# Designing a nanobody against a single-stranded DNA-binding protein

The target is a single-stranded DNA-binding protein from Streptomycetaceae.

Target sequence: MDNKPIDVARLGAIRCVIAPEPRLTPEGETRRDREGNPLWITGLSVRQAEGRRTDVVHVVTSGQPQGLTEGSEVRVTNLWANDWAVDGRTGTTYRADAITPVSGGASASTTPAAGPRGKSAGGDA

Starting nanobody, numbered sequentially along the chain: QLQLVESGGGLVQAGGSMRLSCAASRNIRFYSMGWHRQAPGKQRELVAKIEVDRIYYADSVKGRFTISRDNTKNTVYLQMNSLKVEDTAVYYCAAEQDYFDPPYWGQGTQVTVSS

A model of the two together, with the target as the first chain:
């Protein structure tokens, strides 16, 4: 089985460690999927829930993941690993449908709902 | 265009050490980088490869050679220790990102190990 789904629920925290960028050919052209959508590549750190080792993997998506910064925790949707072997070369590529930021836990200091008080015209100054 | 330039080769006595460098003209953080070598009359062979989180060595160099990368300098290194005459070859840096692309190669640097 060369193409394997990864059960992300059994992984530990996943973090963006290399911000998304277009996946380029050596000539500098953007790579595209079969539908012509630009491919993007993101560096993610992944810790297996039962292990102490953190792996860094490069994950390809069709389209740019939004809202990611280096260090942010992310959620990965439908992560797949594809093992390949061609002309004596081997490797693994990772693909996902989406990589999205995880909202942090509730802020301990989050208090009033945003609203009229926060948007009053600077009349108090 | 991605360009790879090897340096650090030369003449060294058996038992000595040498460090090769491969400078890339663009960031290489999403590339699998490797060193290959070709001795006179032989096929080019993989020596070492560094992927994101895995490192592979040919059996003939395990324990003697170390591959490393510095993505901030777009550079890959091959530290070669306990060199043998059999290590004499032209050493090539290679970059690959996808299994449909052939590897992109540097021009090579000569390493000669004298007894």
């Amino acid at each position: 089985m060369d193409n394997k789904p990864i059960d992300v629920a059994r992984l530990g925290a996943i973090r963006c460690v290399i911000a998304p960028e277009p996946r380029l050919t050596p000539e500098g052209e953007t790579r595209r999927d079969r539908e012509g959508n630009p491919l993007w590549i993101t560096g993610l750190s992944v810790r297996q829930a039962e292990g102490r080792r953190t792996d860094v993997v490069h994950v390809v998506t069709s389209g740019q993941p939004q809202g990611l910064t280096e260090g942010s925790e992310v959620r990965v949707t439908n992560l797949w690993a594809n093992d390949w072997a061609v002309d004596g070369r081997t490797g693994t590529t990772y693909r996902a449908d989406a990589i999205t930021p995880v909202s942090g836990g509730a802020s301990a200091s989050t208090t009033p709902a945003a609203g009229p008080r926060g948007k009053s015209a600077g009349g108090d100054a | 265009q991605l360009q790879l330039v090897e340096s650090g080769g030369g003449l060294v006595q058996a038992g000595g050490s040498m460090r090769l460098s491969c400078a890339a003209s663009r960031n290489i953080r999403f590339y699998s980088m490797g060193w290959h070598r070709q001795a006179p009359g032989k096929q080019r062979e993989l020596v070492a490869k560094i992927e994101v989180d895995r490192i592979y060595y040919a059996d003939s160099v395990k324990g003697r050679f170390t591959i490393s990368r510095d993505n901030t300098k777009n550079t890959v290194y091959l530290q070669m220790n306990s060199l043998k005459v059999e290590d004499t070859a032209v050493y090539y840096c290679a970059a690959e990102q996808d299994y449909f692309d052939p590897p992109y190669w540097g021009q090579g640097t000569q390493v000669t190990v004298s007894s």

All structures and outcomes here are computed, so each verdict reflects a prediction and not a measured affinity.

## CDR3

What does Y99P do, when the starting nanobody has no reliable placement from which to read Tyr99's contacts? It is predicted to stabilize the complex and becomes the running best. Pro99 rests against target Trp84, and its backbone hydrogen-bonds to target Arg89. Proline probably restrains the loop while offering a compact surface to the aromatic ring.

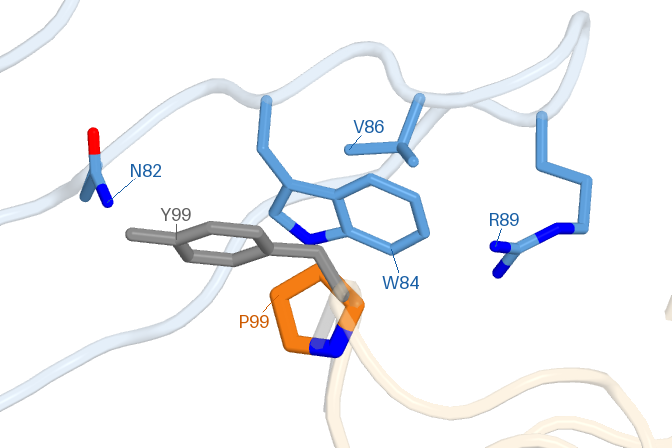
Y99P near target Trp84, Val86 and Arg89, with the old side chain gray, the new one orange and target residues blue. In every panel, a dashed line is a polar contact in that particular model; a bond that most other predictions lack is treated as absent in the text.

Binder Gln97 hydrogen-bonds to target Arg31 and the backbone of target Leu24, so how does Q97L fare? It is far inferior by the score. The nanobody no longer settles into a credible position, perhaps because this version of the loop needs bonds that leucine's side chain cannot make.

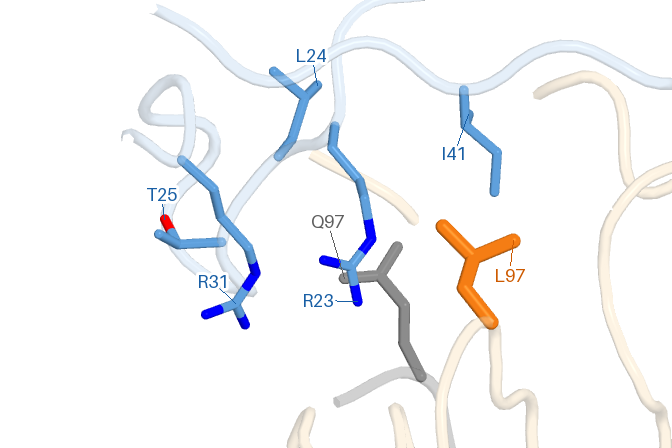
Q97L near target Arg23, Leu24 and Arg31.

## CDR1

What happens with R29F, given that binder Arg29 lies against target Ile18 and forms a salt bridge with target Glu21? The edit is expected to hurt badly. No dependable arrangement emerges, and either the lost charge or the added ring could be responsible.

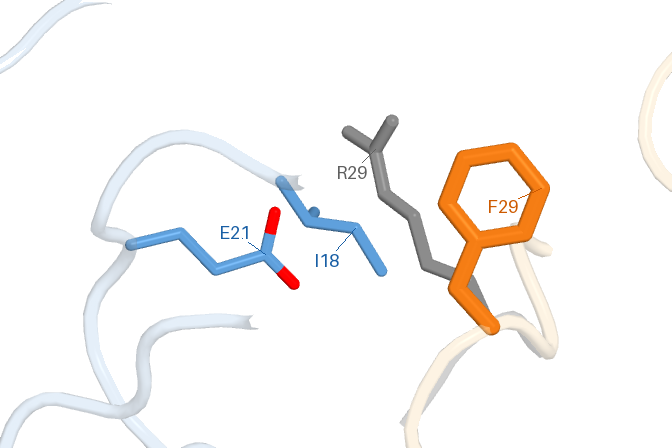
R29F laid onto the earlier design's pose, beside target Ile18 and Glu21.

How does R29S compare, replacing that same partner of target Ile18 and Glu21? It is about level with the running best and is not kept. Ser29 still touches target Ile18, while binder Arg26 gains contacts with target Thr25 and Pro26. The salt bridge thus looks dispensable, and phenylalanine's rigid bulk was the likelier problem.

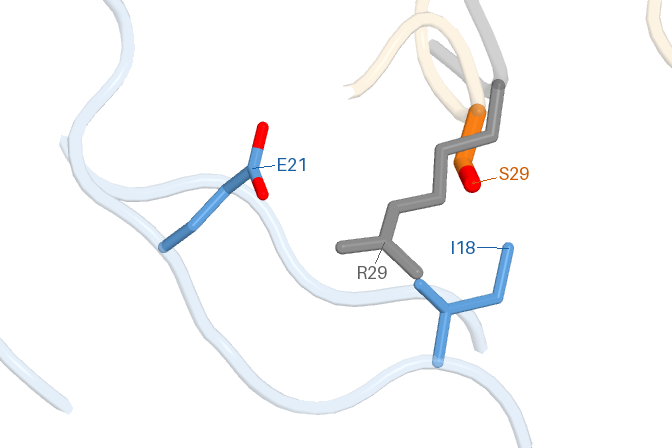
R29S beside target Ile18 and Glu21.

## CDR2

Binder Val52 sits against Val56 and His58 on a target strand, so what follows from V52A? It is predicted to stabilize the complex greatly and joins Y99P in the running best. Ala52 keeps both contacts, binder Phe30 reaches target Gly43, and binder Arg54 hydrogen-bonds to the backbone of target Val56. The smaller side chain seems to let the loops sit closer.

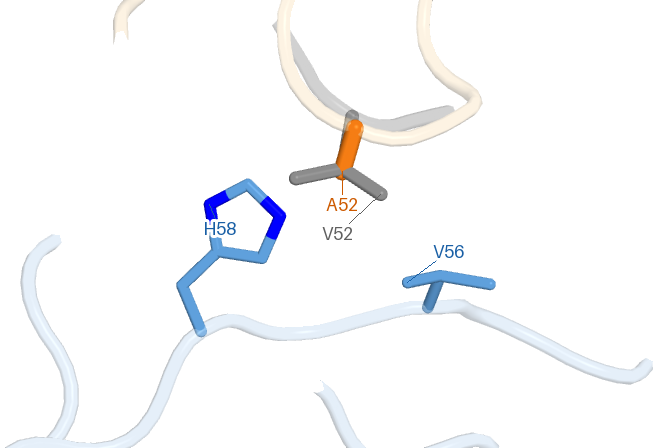
V52A beside target Val56 and His58.

## CDR1, CDR3 and the target's loops

Binder Asn27 hydrogen-bonds to target Glu21, binder Tyr31 grazes target Leu24 through Pro26, and binder Asp98 forms a salt bridge with target Arg31. What comes of N27L/Y31F/D98T? The variant is far inferior by the score and cannot be placed with confidence. Losing polar partners is a plausible cause, though no single edit can be blamed.

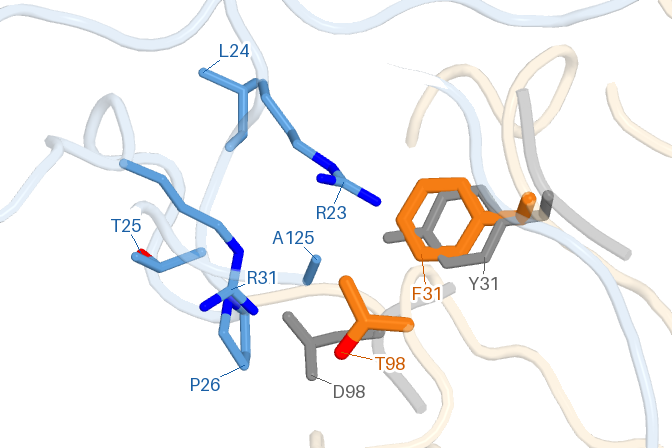
D98T/Y31F near target Leu24, Thr25, Pro26 and Arg31.

What about Q97W, now that binder Gln97 contacts target Arg23 as well as Leu24 and Arg31? This is predicted to destabilize the complex severely. Trp97 retains only a backbone hydrogen bond to target Arg23, and binder Arg54 loses its bond to target Val56. The large ring probably fits poorly here.

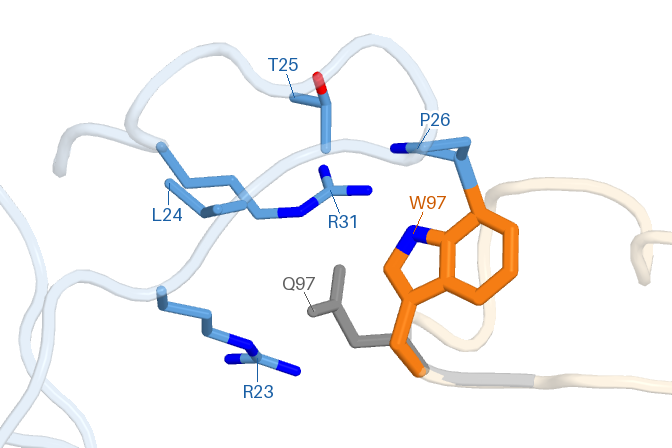
Q97W near target Arg23, Leu24 and Arg31.

Binder Ile55 has no lasting contact, Gln97 has the partners just described, and Phe100 leans on target Val86. Where does I55T/Q97L/F100P land? It is superior by the score, and all three edits enter the running best. Leu97 meets target Pro26 and makes a backbone hydrogen bond to target Arg89, while Thr55 and Pro100 have no consistent partners. Binder Asp98 gains a salt bridge with target Arg23, and binder Pro99 adds target Val86.

Q97L alone was expected to hurt in an earlier background, so its effect appears to depend on context. Pro100 may reshape the loop to suit leucine, but no variant isolates that contribution.

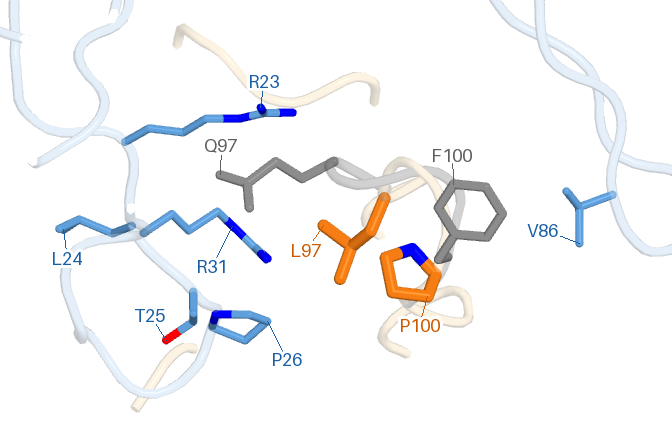
Q97L/F100P near target Arg23, Pro26, Arg31 and Val86.

## The target's strands

Binder Arg54 hydrogen-bonds to the backbone of target Val56, so what does R54Y do? It is expected to hurt greatly, leaving no trustworthy placement. A stiff aromatic side chain may be unable to follow the strand as flexible arginine does.

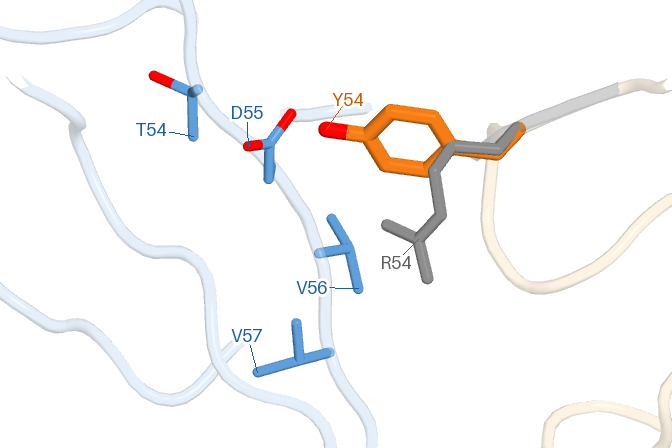
R54Y laid onto the earlier design's pose, near target Asp55 and Val56.

And F30S, where binder Phe30 nestles among target Ile18, Glu21, Ile41, Thr42, Gly43 and His58? By the score it is far inferior, and the nanobody's position becomes uncertain. Small, polar serine presumably leaves this partly hydrophobic patch unfilled.

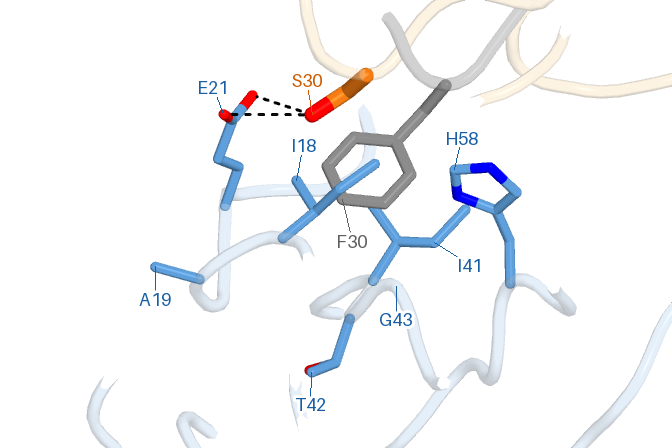
F30S among target Ile18, Glu21, Ile41, Gly43 and His58.

With binder Pro99 now against target Trp84 and Val86, what does the reversal P99Y bring? It is predicted to destabilize the complex markedly. Tyr99 only brushes target Arg23, Arg31, Trp84 and Arg89. Farther away, binder Leu2 leaves target Pro26, and binder Arg54 trades its bond to target Val56 for a salt bridge with target Asp55. These distant changes suggest that the whole nanobody shifts.

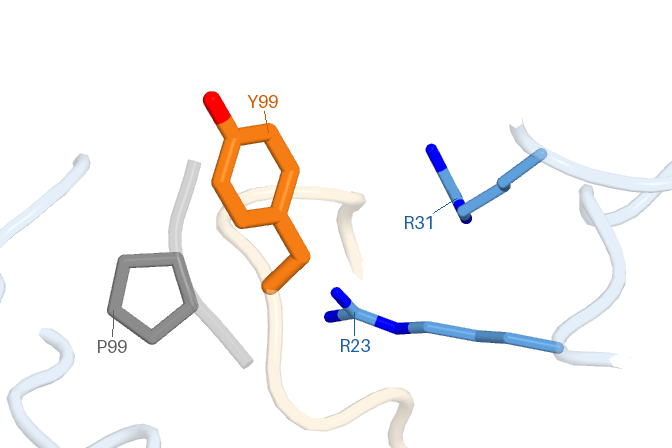
P99Y near target Arg23 and Arg31, with the old binder laid onto the new pose.

How does A52M play out where binder Ala52 touches target Val56 and His58? The variant is far inferior by the score. Met52 keeps both partners and adds target Ile18, but binder Arg54 loses its bond to the target backbone. Since alanine also outperforms valine, a small residue here probably allows a closer approach to the strand.

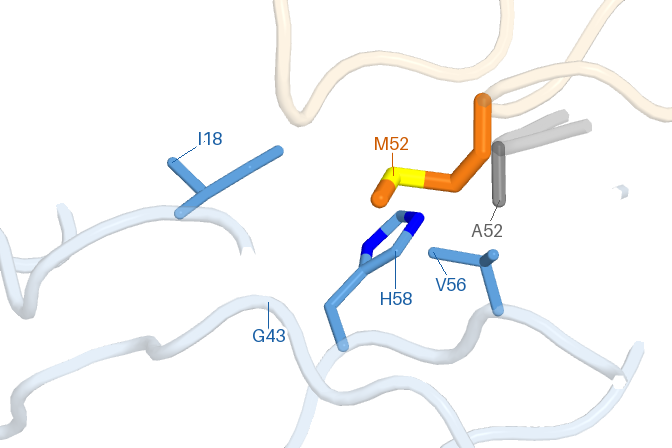
A52M beside target Ile18, Val56 and His58.

What if P99V replaces the proline lying on target Trp84 and Val86? The edit is expected to hurt a great deal. Val99 makes only glancing contacts, binder Pro100 takes over against target Trp84, and CDR2 loses contacts with target Val56 and His58. With both valine and tyrosine inferior, proline's backbone constraint likely matters beyond its size.

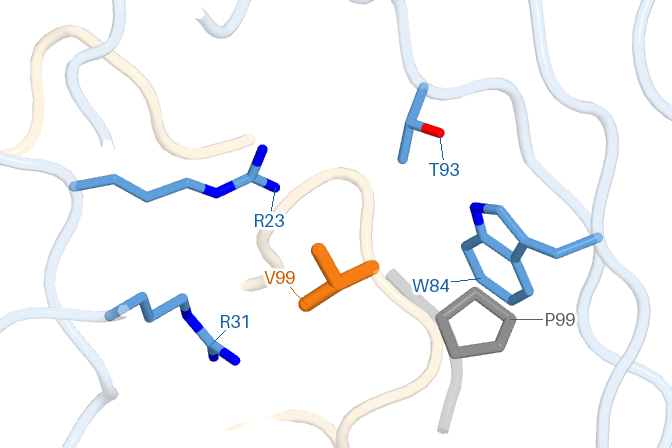
P99V near target Arg23, Arg31, Trp84 and Thr93, with the old binder laid onto the new pose.

Binder Asp53 rests on target Val56, so what is the effect of D53F? It is predicted to destabilize the complex, though less drastically. Phe53 touches target Asp55 and Val56, but binder Ala52 leaves target His58, and the hydrogen bonds from binder Arg54 to target Val56 and binder Leu97 to target Arg89 disappear. The added bulk may nudge the loops out of place.

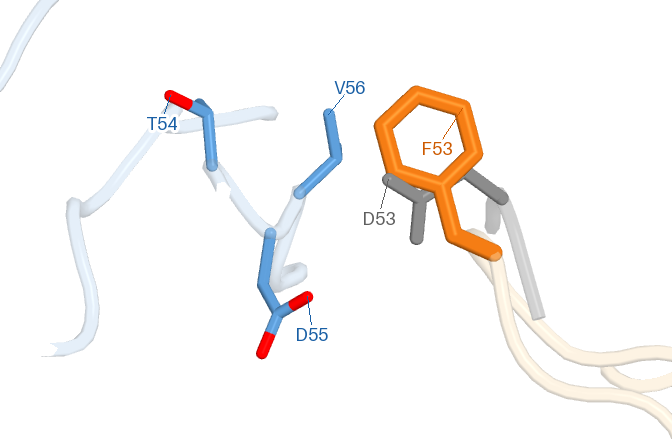
D53F beside target Thr54, Asp55 and Val56.

## CDR3 and its neighbors

What does L97E do where binder Leu97 touches target Pro26 and bonds through its backbone to target Arg89? It proves far inferior by the score. Glu97 still meets target Pro26 and gains a salt bridge with target Arg31, but the backbone bond is gone. The new charge pair may pull the loop from a better arrangement.

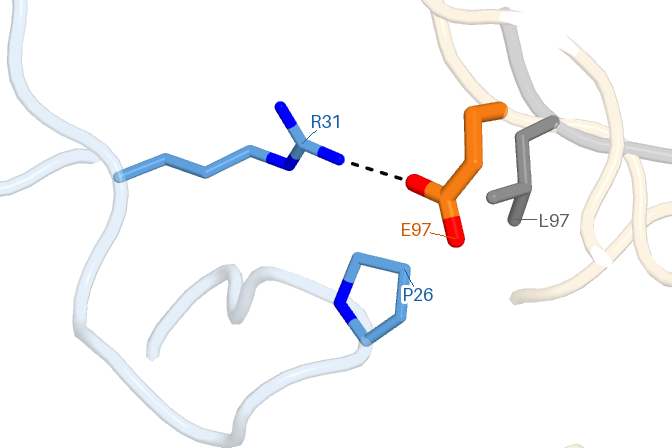
L97E beside target Pro26 and Arg31.

Binder Asp53 touches target Val56, binder Pro99 touches target Trp84 and Val86, and binder Pro100 has no regular partner. How does D53G/P99F/P100E fare? It is predicted to destabilize the complex strongly. Phe99 retains only target Trp84, Gly53 and Glu100 make no lasting contact, and binder Arg54 and Leu97 lose their hydrogen bonds. Removing both prolines while adding glycine may loosen the loops, although the effects cannot be separated.

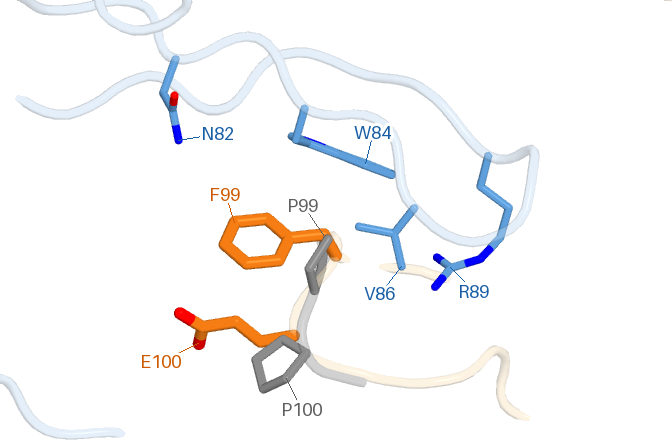
P99F/P100E near target Trp84, Val86 and Arg89.

## The whole interface

The overall best design carries V52A/I55T/Q97L/Y99P/F100P. It is far superior to the start by the score, and its predicted interface is moderately confident.

Final sequence: QLQLVESGGGLVQAGGSMRLSCAASRNIRFYSMGWHRQAPGKQRELVAKIEADRTYYADSVKGRFTISRDNTKNTVYLQMNSLKVEDTAVYYCAAELDPPDPPYWGQGTQVTVSS

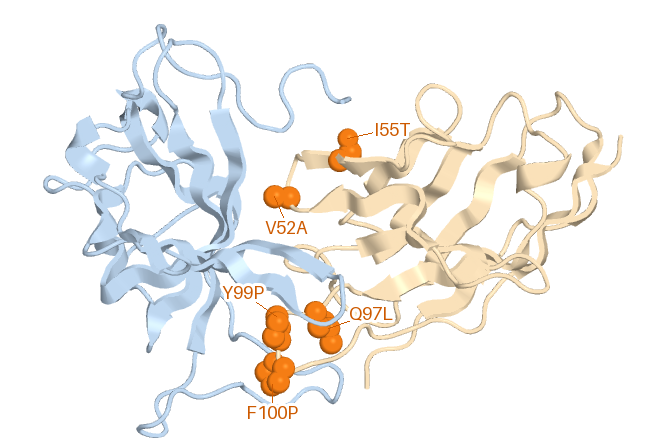
The final complex, with the target pale blue, the binder pale orange and side chains that differ from the start as orange spheres.

Along the target's strands, the predictions favor an aromatic anchor, binder Phe30, in the patch around target Ile18, Ile41 and His58. They also favor a small residue at binder position 52, with Arg54 bonding to the backbone of target Val56. In CDR3 they favor Pro99 against target Trp84 and Val86, and Leu97 against target Pro26 when it comes with Thr55 and Pro100.

Around this core, binder Asp98 and Asp101 pair with target Arg23 and Arg31, binder Asn27 and Arg29 meet target Glu21, and binder Leu2, Arg26 and Tyr104 gather at target Pro26. Of these binder residues, only Arg29 is tested alone, and it tolerates serine.

The predictions disfavor aromatic rings at binder positions 29, 53, 54 and 97, glutamate at 97, larger side chains at 52, and the loss of Phe30 or Pro99. An extra contact or salt bridge is not expected to help if it displaces the loops from these positions.